# Design review: a nanobody against a DUF192 domain protein

The site on this target, a DUF192 domain-containing protein from Eubacteriales, poses a problem of mixed chemistry. It is built largely of loops, where hydrophobic side chains lie among exposed backbone groups, a histidine and charged residues. A binder has to cover the nonpolar surface while giving partners to the polar groups it buries. None of these nanobodies has been made or assayed, and all structures and outcomes are computed.

Target sequence: MKELKVVNKRNSMFIGNVRIANKFTTRLKGLLGSSPLSSFQGLLIKPCKQVHTIGMRYSISIWYVDQKLRIVRIIDDLEPFKISPYVGDSHLIIEFPSKWAEITGSQEGDLLDVYI

Starting nanobody (VHH): EVQLVESGGGLVQPGGSLRLSCAASGRTSSISVMAWFRQAPGQEREFVAGIQWSNGRTLYADSVRGRFTNSRDNSKNTLYLQMNSLRAEDTAVYYCAAYNAVYGPRSASGDDFDYWGQGTLVTVSS

Modelled complex:
Amino acid sequence: MKELKVVNKRNSMFIGNVRIANKFTTRLKGLLGSSPLSSFQGLLIKPCKQVHTIGMRYSISIWYVDQKLRIVRIIDDLEPFKISPYVGDSHLIIEFPSKWAEITGSQEGDLLDVYI
Amino acid sequence: EVQLVESGGGLVQPGGSLRLSCAASGRTSSISVMAWFRQAPGQEREFVAGIQWSNGRTLYADSVRGRFTNSRDNSKNTLYLQMNSLRAEDTAVYYCAAYNAVYGPRSASGDDFDYWGQGTLVTVSS
């Protein structure tokens, strides 16, 4: 399973280790139960401009990121059973633990550095 | 290993109603969420309504809230979409989709849903 290390370029904060969502990872997580991501864990959905949280039991932070790795929108506390706004500039969405933007001091407009 | 078959599409006048059905068969015990999507000609596929299978809790797209009702029949493994007050912009092929496990958010385009039906055409003719 490939992980991406993500850092906020503006404030140098380590954001987390982010895994790319695929059918294998999602099926494995389902078999092991669904629990909140731990601190510094993220799940990346690509391509993606909008998500829903049907069936979830906890709130999450979602960050919309464009092709230049700029955060274009943050919803830092998306509740279960919601559909997020559609953001046309988004290339991918990263799920983080609830309030992760607040915790890391990340904001819309910030650039992300991504390492393998 | 899960098959989904939609039915109930057809031609209807604006303001009219239709009820769509989606029958699930195969290894259905693993299904966690079922949903309706639709795609109009020249448009991207869009989420319409989703339901958590275990408890019947439903989420609707804003464009259909108050007009469409999602429901289920556990004994028949069948998802229903009651569509009322239909408008020309509701014209689309309607797809039933399902996935097994909830692990986090899913794309609203539905690209990561595990199972899909063939679609049923709804035409609202003005």
């Amino acid at each position: 399973m490939k992980e991406l290390k993500v850092v906020n370029k503006r404030n140098s904060m380590f954001i987390g280790n982010v895994r790319i969502a695929n059918k294998f990872t999602t099926r494995l997580k389902g078999l092991l139960g669904s629990s909140p991501l731990s601190s510094f864990q993220g799940l990346l959905i690509k391509p993606c401009k909008q998500v829903h949280t049907i069936g979830m039991r906890y709130s999450i932070s979602i960050w919309y990121v464009d092709q230049k790795l700029r955060i274009v929108r943050i919803i830092d506390d998306l509740e279960p059973f919601k559909i997020s706004p559609y953001v046309g500039d988004s290339h991918l969405i990263i799920e983080f633990p609830s309030k992760w933007a607040e915790i890391t001091g990340s904001q819309e407009g910030d650039l992300l550095d991504v390492y393998i | 290993e899960v098959q989904l078959v939609e039915s109930g599409g057809g031609l209807v006048q604006p303001g009219g109603s239709l009820r769509l059905s989606c029958a699930a068969s195969g290894r259905t015990s693993s299904i966690s969420v079922m949903a309706w999507f639709r795609q109009a000609p020249g448009q991207e596929r869009e989420f319409v309504a989703g339901i958590q299978w275990s408890n019947g809790r439903t989420l609707y797209a804003d464009s259909v809230r108050g007009r469409f009702t999602n429901s289920r029949d556990n004994s028949k493994n069948t998802l229903y979409l009651q569509m009322n007050s239909l408008r020309a912009e509701d014209t689309a092929v309607y797809y039933c989709a399902a996935y097994n496990a909830v692990y986090g958010p899913r794309s609203a385009s539905g690209d990561d849903f595990d199972y899909w039906g063939q679609g049923t055409l709804v035409t609202v003719s003005s």

Residues are numbered sequentially along each chain, without an antibody numbering scheme. The starting design lays CDR3 along the target's Gln50 to Met56 loop, while CDR2 faces the target's Ile54 and Phe81 to Ile83. Each variant adds one mutation to the best design so far.

## 1. p.Ser107Lys

The predicted affinity of the p.Ser107Lys variant, in CDR3, comes out ahead of the starting design. Serine only grazes the target's Ile45, Cys48 and Gln50 to His52. Lysine rests against Ile45 and Cys48 and hydrogen bonds to the backbone of the target's Pro47. Its long aliphatic stem and terminal amine seem to suit a spot that offers both nonpolar surface and a backbone carbonyl. The mutation is carried forward.

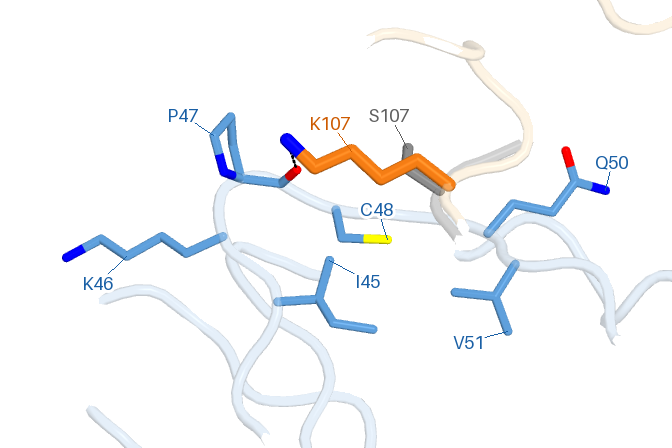
Position 107 in p.Ser107Lys near the target's Ile45, Pro47 and Cys48, with the old side chain gray, the new one orange and target residues blue. Each close-up shows one of several predicted models, with close polar atoms joined by dashes; the text follows the consensus of the predictions, so the two can differ.

## 2. p.Leu59Arg

In CDR2, p.Leu59Arg is predicted to destabilize the complex greatly. Leucine lies against the target's Ile54, Phe81 and Lys82. Arginine reaches Ile54 and Ile83, but loses Phe81 and brings its positive charge close to Lys82. A long, charged side chain probably fits this largely hydrophobic patch poorly, and a new salt bridge between the binder's Asp114 and the target's Arg27 does not compensate. Leucine stays.

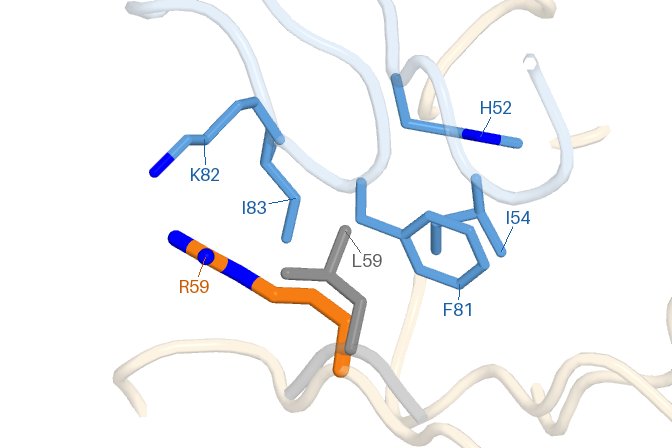
The p.Leu59Arg mutation beside the target's Ile54, Phe81, Lys82 and Ile83.

## 3. p.Gly50Ser

Carrying p.Gly50Ser in CDR2, the modelled complex appears far less stable than the best design so far. Glycine makes only glancing contact with the target's Ile54, and the serine variant cannot be placed reliably on the target. There may be no room for a side chain here, though without a trustworthy structure that remains an inference. Glycine is retained.

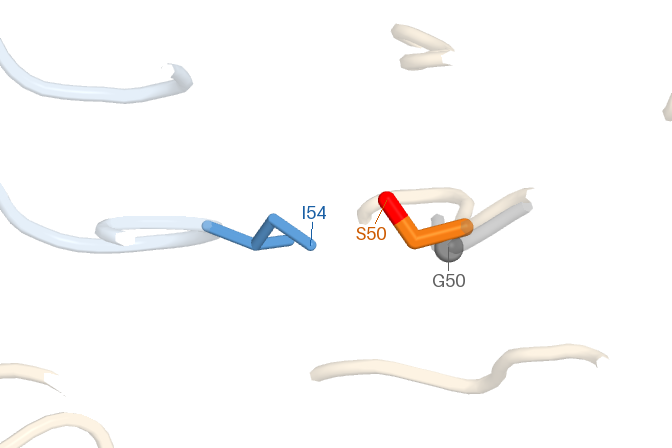
The site of p.Gly50Ser next to the target's Ile54.

## 4. p.Ala108Gly

Predicted affinity after p.Ala108Gly, in CDR3, stands below that of the best design so far. Alanine both forms a main-chain hydrogen bond with the target's Gln50 and nestles against that residue. Glycine keeps the bond but gives up the nonpolar contact. The methyl group evidently contributes, perhaps also by restraining the loop, and alanine is kept.

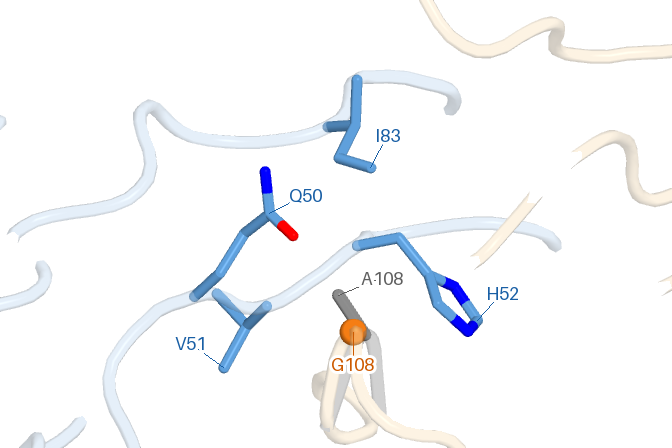
The p.Ala108Gly mutation with the target's Gln50, Val51, His52 and Ile83.

## 5. p.Pro105Tyr

The prediction flags p.Pro105Tyr, in CDR3, as a possible large loss of affinity. Proline sits among the target's Val51, Met56, Ile60 and Glu95, whereas the tyrosine variant yields no dependable binding geometry. An aromatic ring is probably too large for this recess, and replacing proline also removes a constraint on the loop's backbone. The variant is dropped.

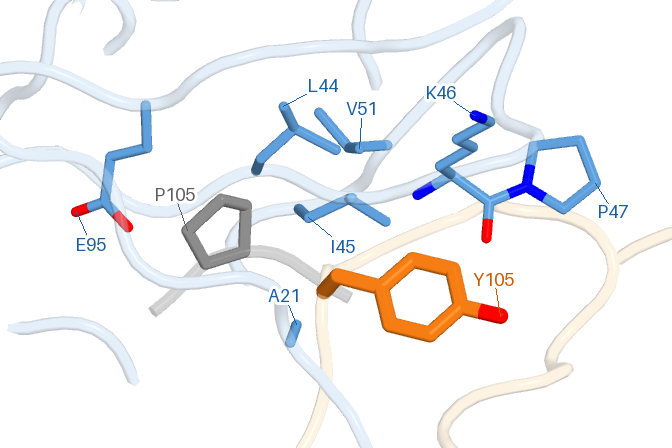
The p.Pro105Tyr variant laid onto the earlier design's pose, near the target's Ile45, Val51 and Glu95.

## 6. p.Ala101Glu

Set against the best design so far, the p.Ala101Glu variant comes out ahead in computed affinity. This CDR3 position touches Gly30, in a helix of the target, both before and after the mutation, so the contacts do not explain the gain. The target's Arg27 and Lys29 could make the neighborhood attractive to an acid, but no salt bridge appears. Glu101 joins Lys107 in the design.

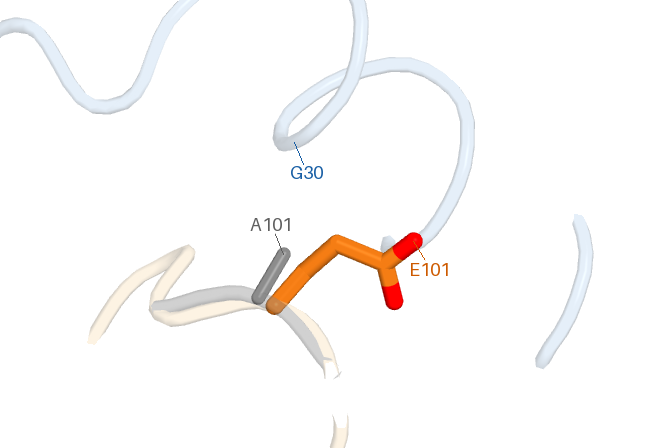
The p.Ala101Glu mutation facing the target's Gly30.

## 7. p.Leu59Phe

The modelled effect of p.Leu59Phe is a strong destabilization of the complex. Phenylalanine meets the same target residues as leucine does in this design: Ile54, Phe81, Lys82 and Ile83. Elsewhere, the binder's Tyr103 loses contact with the target's Leu43. The local contacts do not account for so large a drop, but a broad, rigid ring may shift how the nanobody sits. Hydrophobicity alone seems insufficient, and leucine remains.

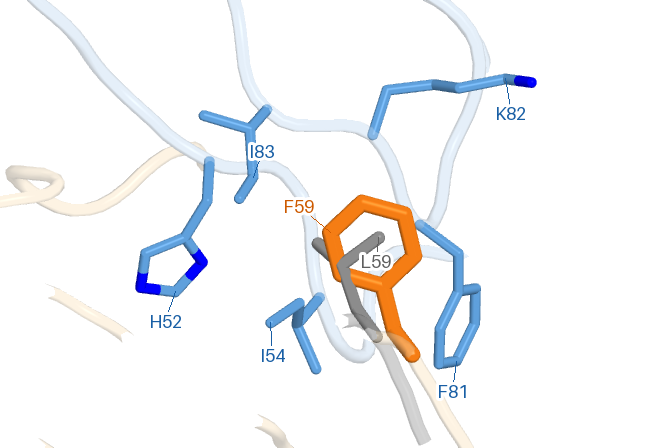
The p.Leu59Phe mutation among the target's Ile54, Phe81, Lys82 and Ile83.

## 8. p.Arg57Asn

With p.Arg57Asn in CDR2, the predicted complex looks less stable than the best design so far. Both side chains touch the target's Phe81, and the binder's Tyr99 even gains contact with the target's His52. Arginine may cover the aromatic ring better through its length and flat cationic tip, although the contacts do not establish this. The binder keeps Arg57.

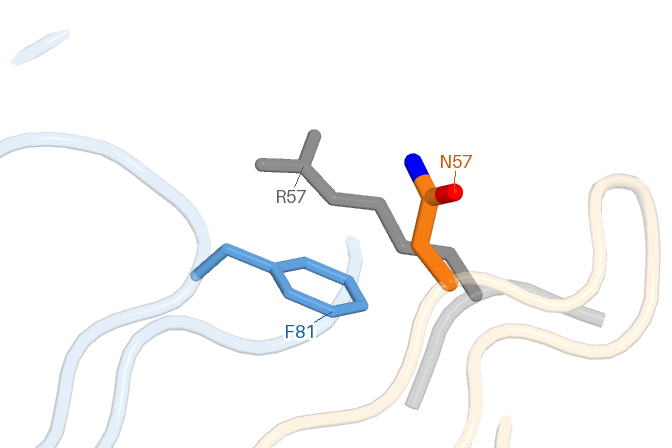
The p.Arg57Asn mutation alongside the target's Phe81.

## 9. p.Phe113Tyr

Computed affinity after p.Phe113Tyr, in CDR3, stands far above that of the best design so far. Phenylalanine simply leans on the target's His52, while tyrosine hydrogen bonds to it. The added hydroxyl plausibly gives the imidazole a polar partner at the reach of the existing ring. The binder's framework residue Glu44 also gains a hydrogen bond to the target's Tyr86, and the binder's Tyr99 meets His52, so the benefit may extend beyond the mutated site. Tyr113 is carried forward with Glu101 and Lys107.

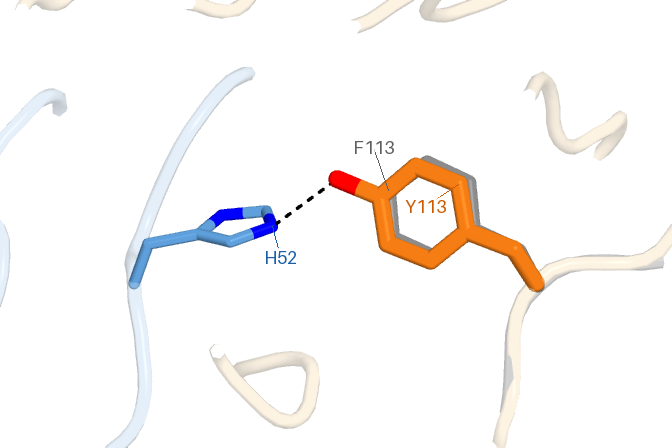
The p.Phe113Tyr mutation at the target's His52.

## 10. p.Leu59Arg with Glu101 and Tyr113 present

On the updated design, p.Leu59Arg is flagged for a possible large loss in predicted affinity. Arginine this time preserves leucine's contacts with the target's Ile54, Phe81 and Ile83, but its charge again lies close to the target's Lys82. The repeat suggests a local mismatch of size and charge that gains elsewhere cannot repair. The mutation is discarded.

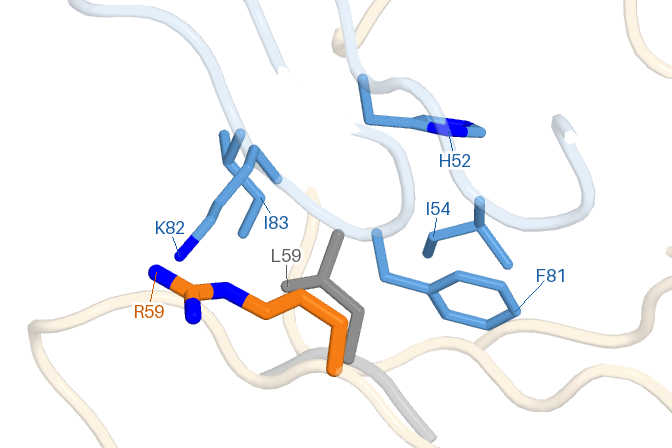
The p.Leu59Arg mutation in the updated design, with the target's Ile54, Phe81, Lys82 and Ile83.

## 11. p.Gln52Glu

The p.Gln52Glu variant, in CDR2, comes out about even with the best design so far in predicted affinity. Glutamate keeps glutamine's contact with the target's Phe81 and adds a salt bridge to the target's Arg57. The cost of stripping water from the charged groups may cancel their attraction, as is common for surface ion pairs. Glutamine stays in place.

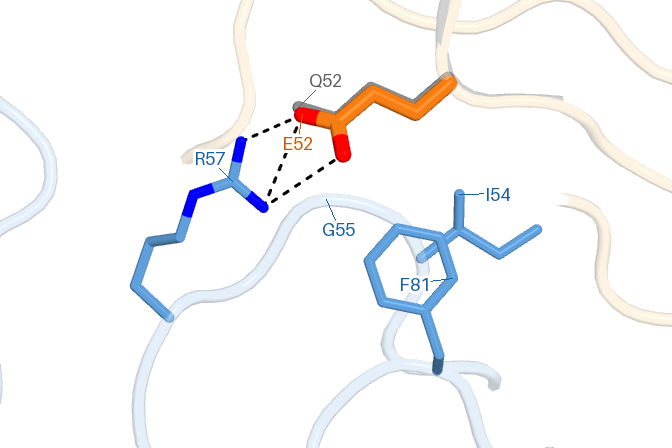
The p.Gln52Glu mutation near the target's Arg57 and Phe81.

## 12. p.Tyr113Glu

The p.Tyr113Glu mutation sharply destabilizes the modelled complex. Tyrosine's hydrogen bond to the target's His52 disappears, and glutamate only brushes that residue and the target's Lys23. The binder also loses its Glu44 bond to the target's Tyr86 and its Gln52 contact with the target's Phe81. Polarity alone is apparently not enough: the ring probably supplies both contact surface and the reach to position a hydroxyl. Tyrosine is retained.

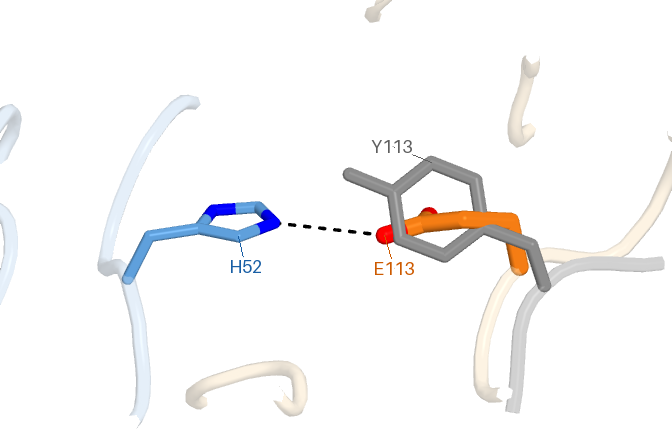
The p.Tyr113Glu mutation beside the target's His52.

## 13. p.Val102Trp

Carrying p.Val102Trp in CDR3, the complex is predicted to be less stable than the best design so far. Valine fits against the target's Gly55 and Met56, but tryptophan leaves them for the target's Thr26. The binder's neighboring Tyr103 then trades the target's Lys29 and Leu43 for Gly30. The bulky indole seems to disturb the seating of both binder residues, and valine is kept.

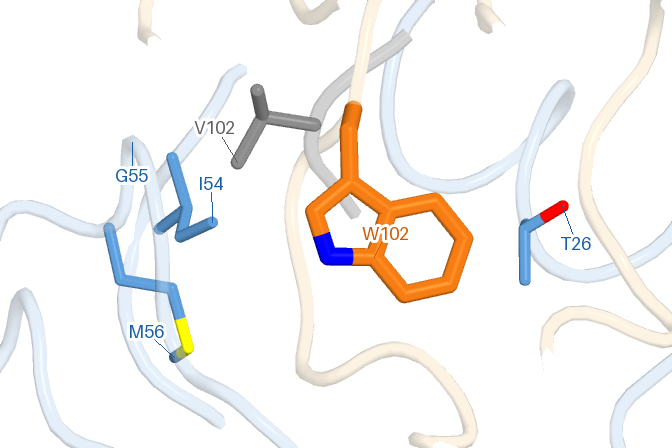
The p.Val102Trp mutation with the target's Thr26, Gly55 and Met56.

## 14. p.Gly50Asp

Expected affinity after p.Gly50Asp stands far below that of the best design so far. Glycine's light contact with the target's Ile54 gives way to a model with no credible placement of the binder. Aspartate would put a charge beside a hydrophobic residue, but neutral serine is also heavily penalized, so lack of space is the likelier shared cause. Glycine remains.

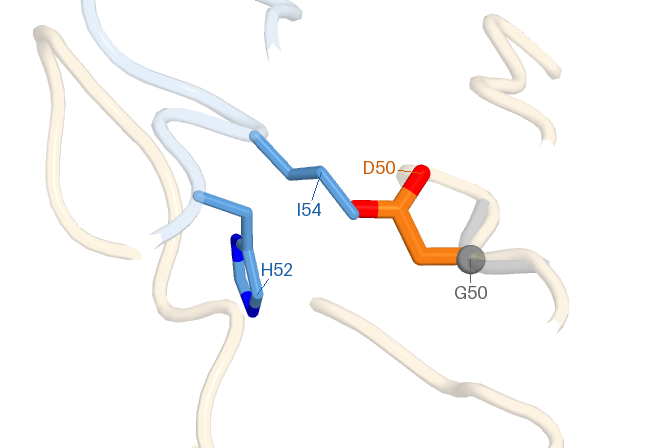
The p.Gly50Asp variant laid onto the earlier design's pose, near the target's His52 and Ile54.

## 15. p.Pro105His

For p.Pro105His, the computation flags a possible large drop in affinity. Histidine retains proline's contacts with the target's Val51, Ile60 and Glu95, exchanges Met56 for Ile45, and hydrogen bonds to Glu95. That bond does not appear to pay for placing a larger, polar ring in a mostly hydrophobic recess. As with tyrosine, the loss of proline's rigidity may also matter. Proline stays.

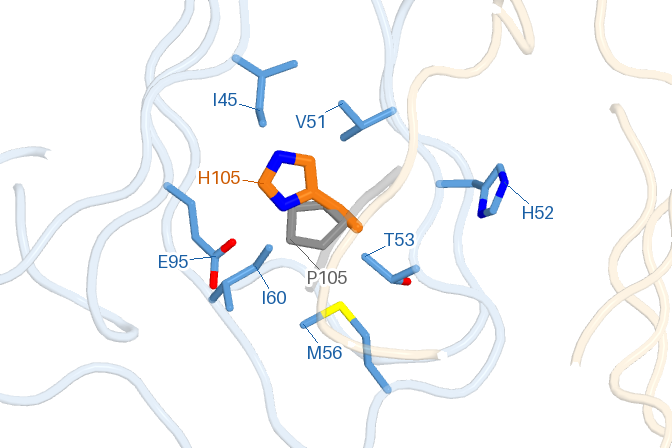
The p.Pro105His mutation among the target's Ile45, Val51, Met56, Ile60 and Glu95.

## 16. p.Leu59Ile

In predicted affinity, the p.Leu59Ile variant is roughly level with the best design so far. Isoleucine holds leucine's contacts with the target's Ile54, Phe81 and Lys82, while missing Ile83. The patch seems to accept either branching pattern in an aliphatic side chain of this size. With nothing gained, leucine is kept.

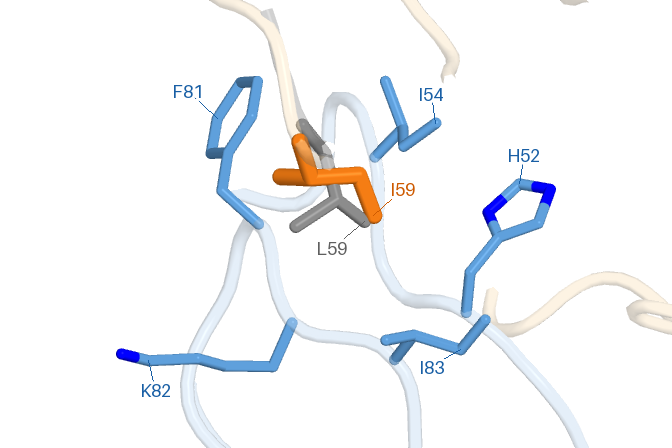
The p.Leu59Ile mutation against the target's Ile54, Phe81, Lys82 and Ile83.

## 17. p.Leu59Trp

The p.Leu59Trp mutation is computed to destabilize the complex severely. Leucine sits against the target's Ile54 and Phe81 to Ile83, but with tryptophan no reliable arrangement of the complex emerges. Read with the other substitutions here, this suggests a space suited to leucine or isoleucine and too tight for larger side chains. The variant is not adopted.

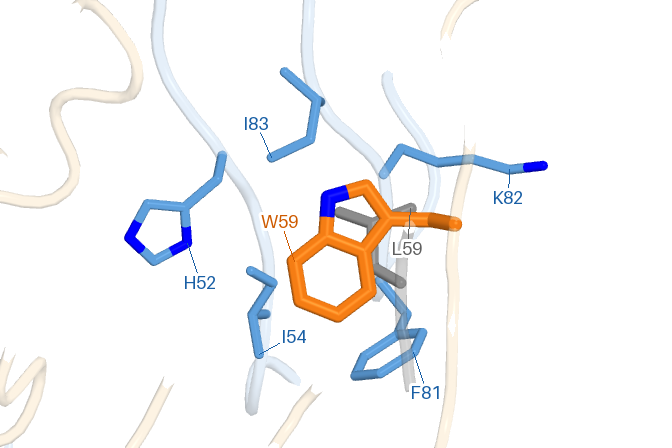
The site of p.Leu59Trp with the target's His52, Ile54, Phe81, Lys82 and Ile83.

## The resulting design

The best design overall combines p.Ala101Glu, p.Ser107Lys and p.Phe113Tyr, all in CDR3. It is predicted to bind far better than the starting nanobody, and its interface is modelled with confidence.

Final sequence: EVQLVESGGGLVQPGGSLRLSCAASGRTSSISVMAWFRQAPGQEREFVAGIQWSNGRTLYADSVRGRFTNSRDNSKNTLYLQMNSLRAEDTAVYYCAAYNEVYGPRKASGDDYDYWGQGTLVTVSS

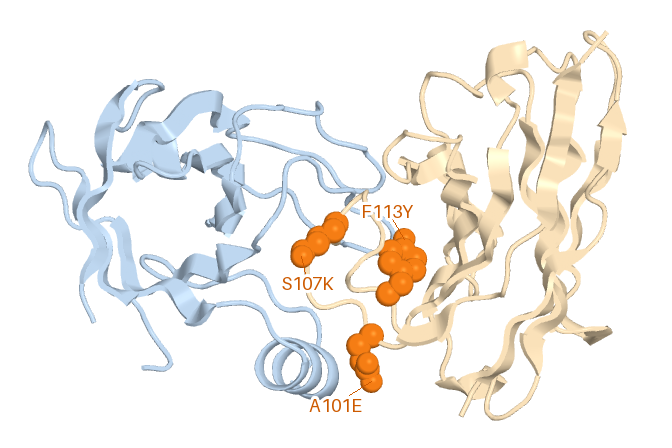
The whole final complex, with the target pale blue, the binder pale orange and the side chains that differ from the start as orange spheres.

## What this target wants from a binder

The predictions favor a CDR3 that pairs with the target's backbone, with the binder's Arg106 bonded to His52 and its Ala108 to Gln50. Around that pairing they favor tyrosine at binder position 113 to hydrogen bond with the target's His52, and lysine at 107 to cover the target's Ile45 and Cys48 while reaching the backbone of Lys46 and Pro47. Glutamate is preferred to alanine at 101, for uncertain reasons. The binder's Tyr103, never itself mutated, lies against the target's Thr26, Lys29 and Leu43.

At the hydrophobic contacts, the predictions favor compact binder side chains: proline at 105 among the target's Val51, Met56 and Ile60, valine at 102 against Gly55 and Met56, and leucine or isoleucine at 59 between Ile54 and Phe81. They also favor glycine at binder position 50, alanine over glycine at 108 and arginine over asparagine at 57, while position 52 accepts glutamine or glutamate.

The models argue against aromatic rings at binder positions 59, 102 and 105, added side chains at 50, glutamate at 113 and arginine beside the target's Lys82. A new hydrogen bond or salt bridge is no guarantee of a predicted gain, and seems to help most when the surrounding fit is preserved.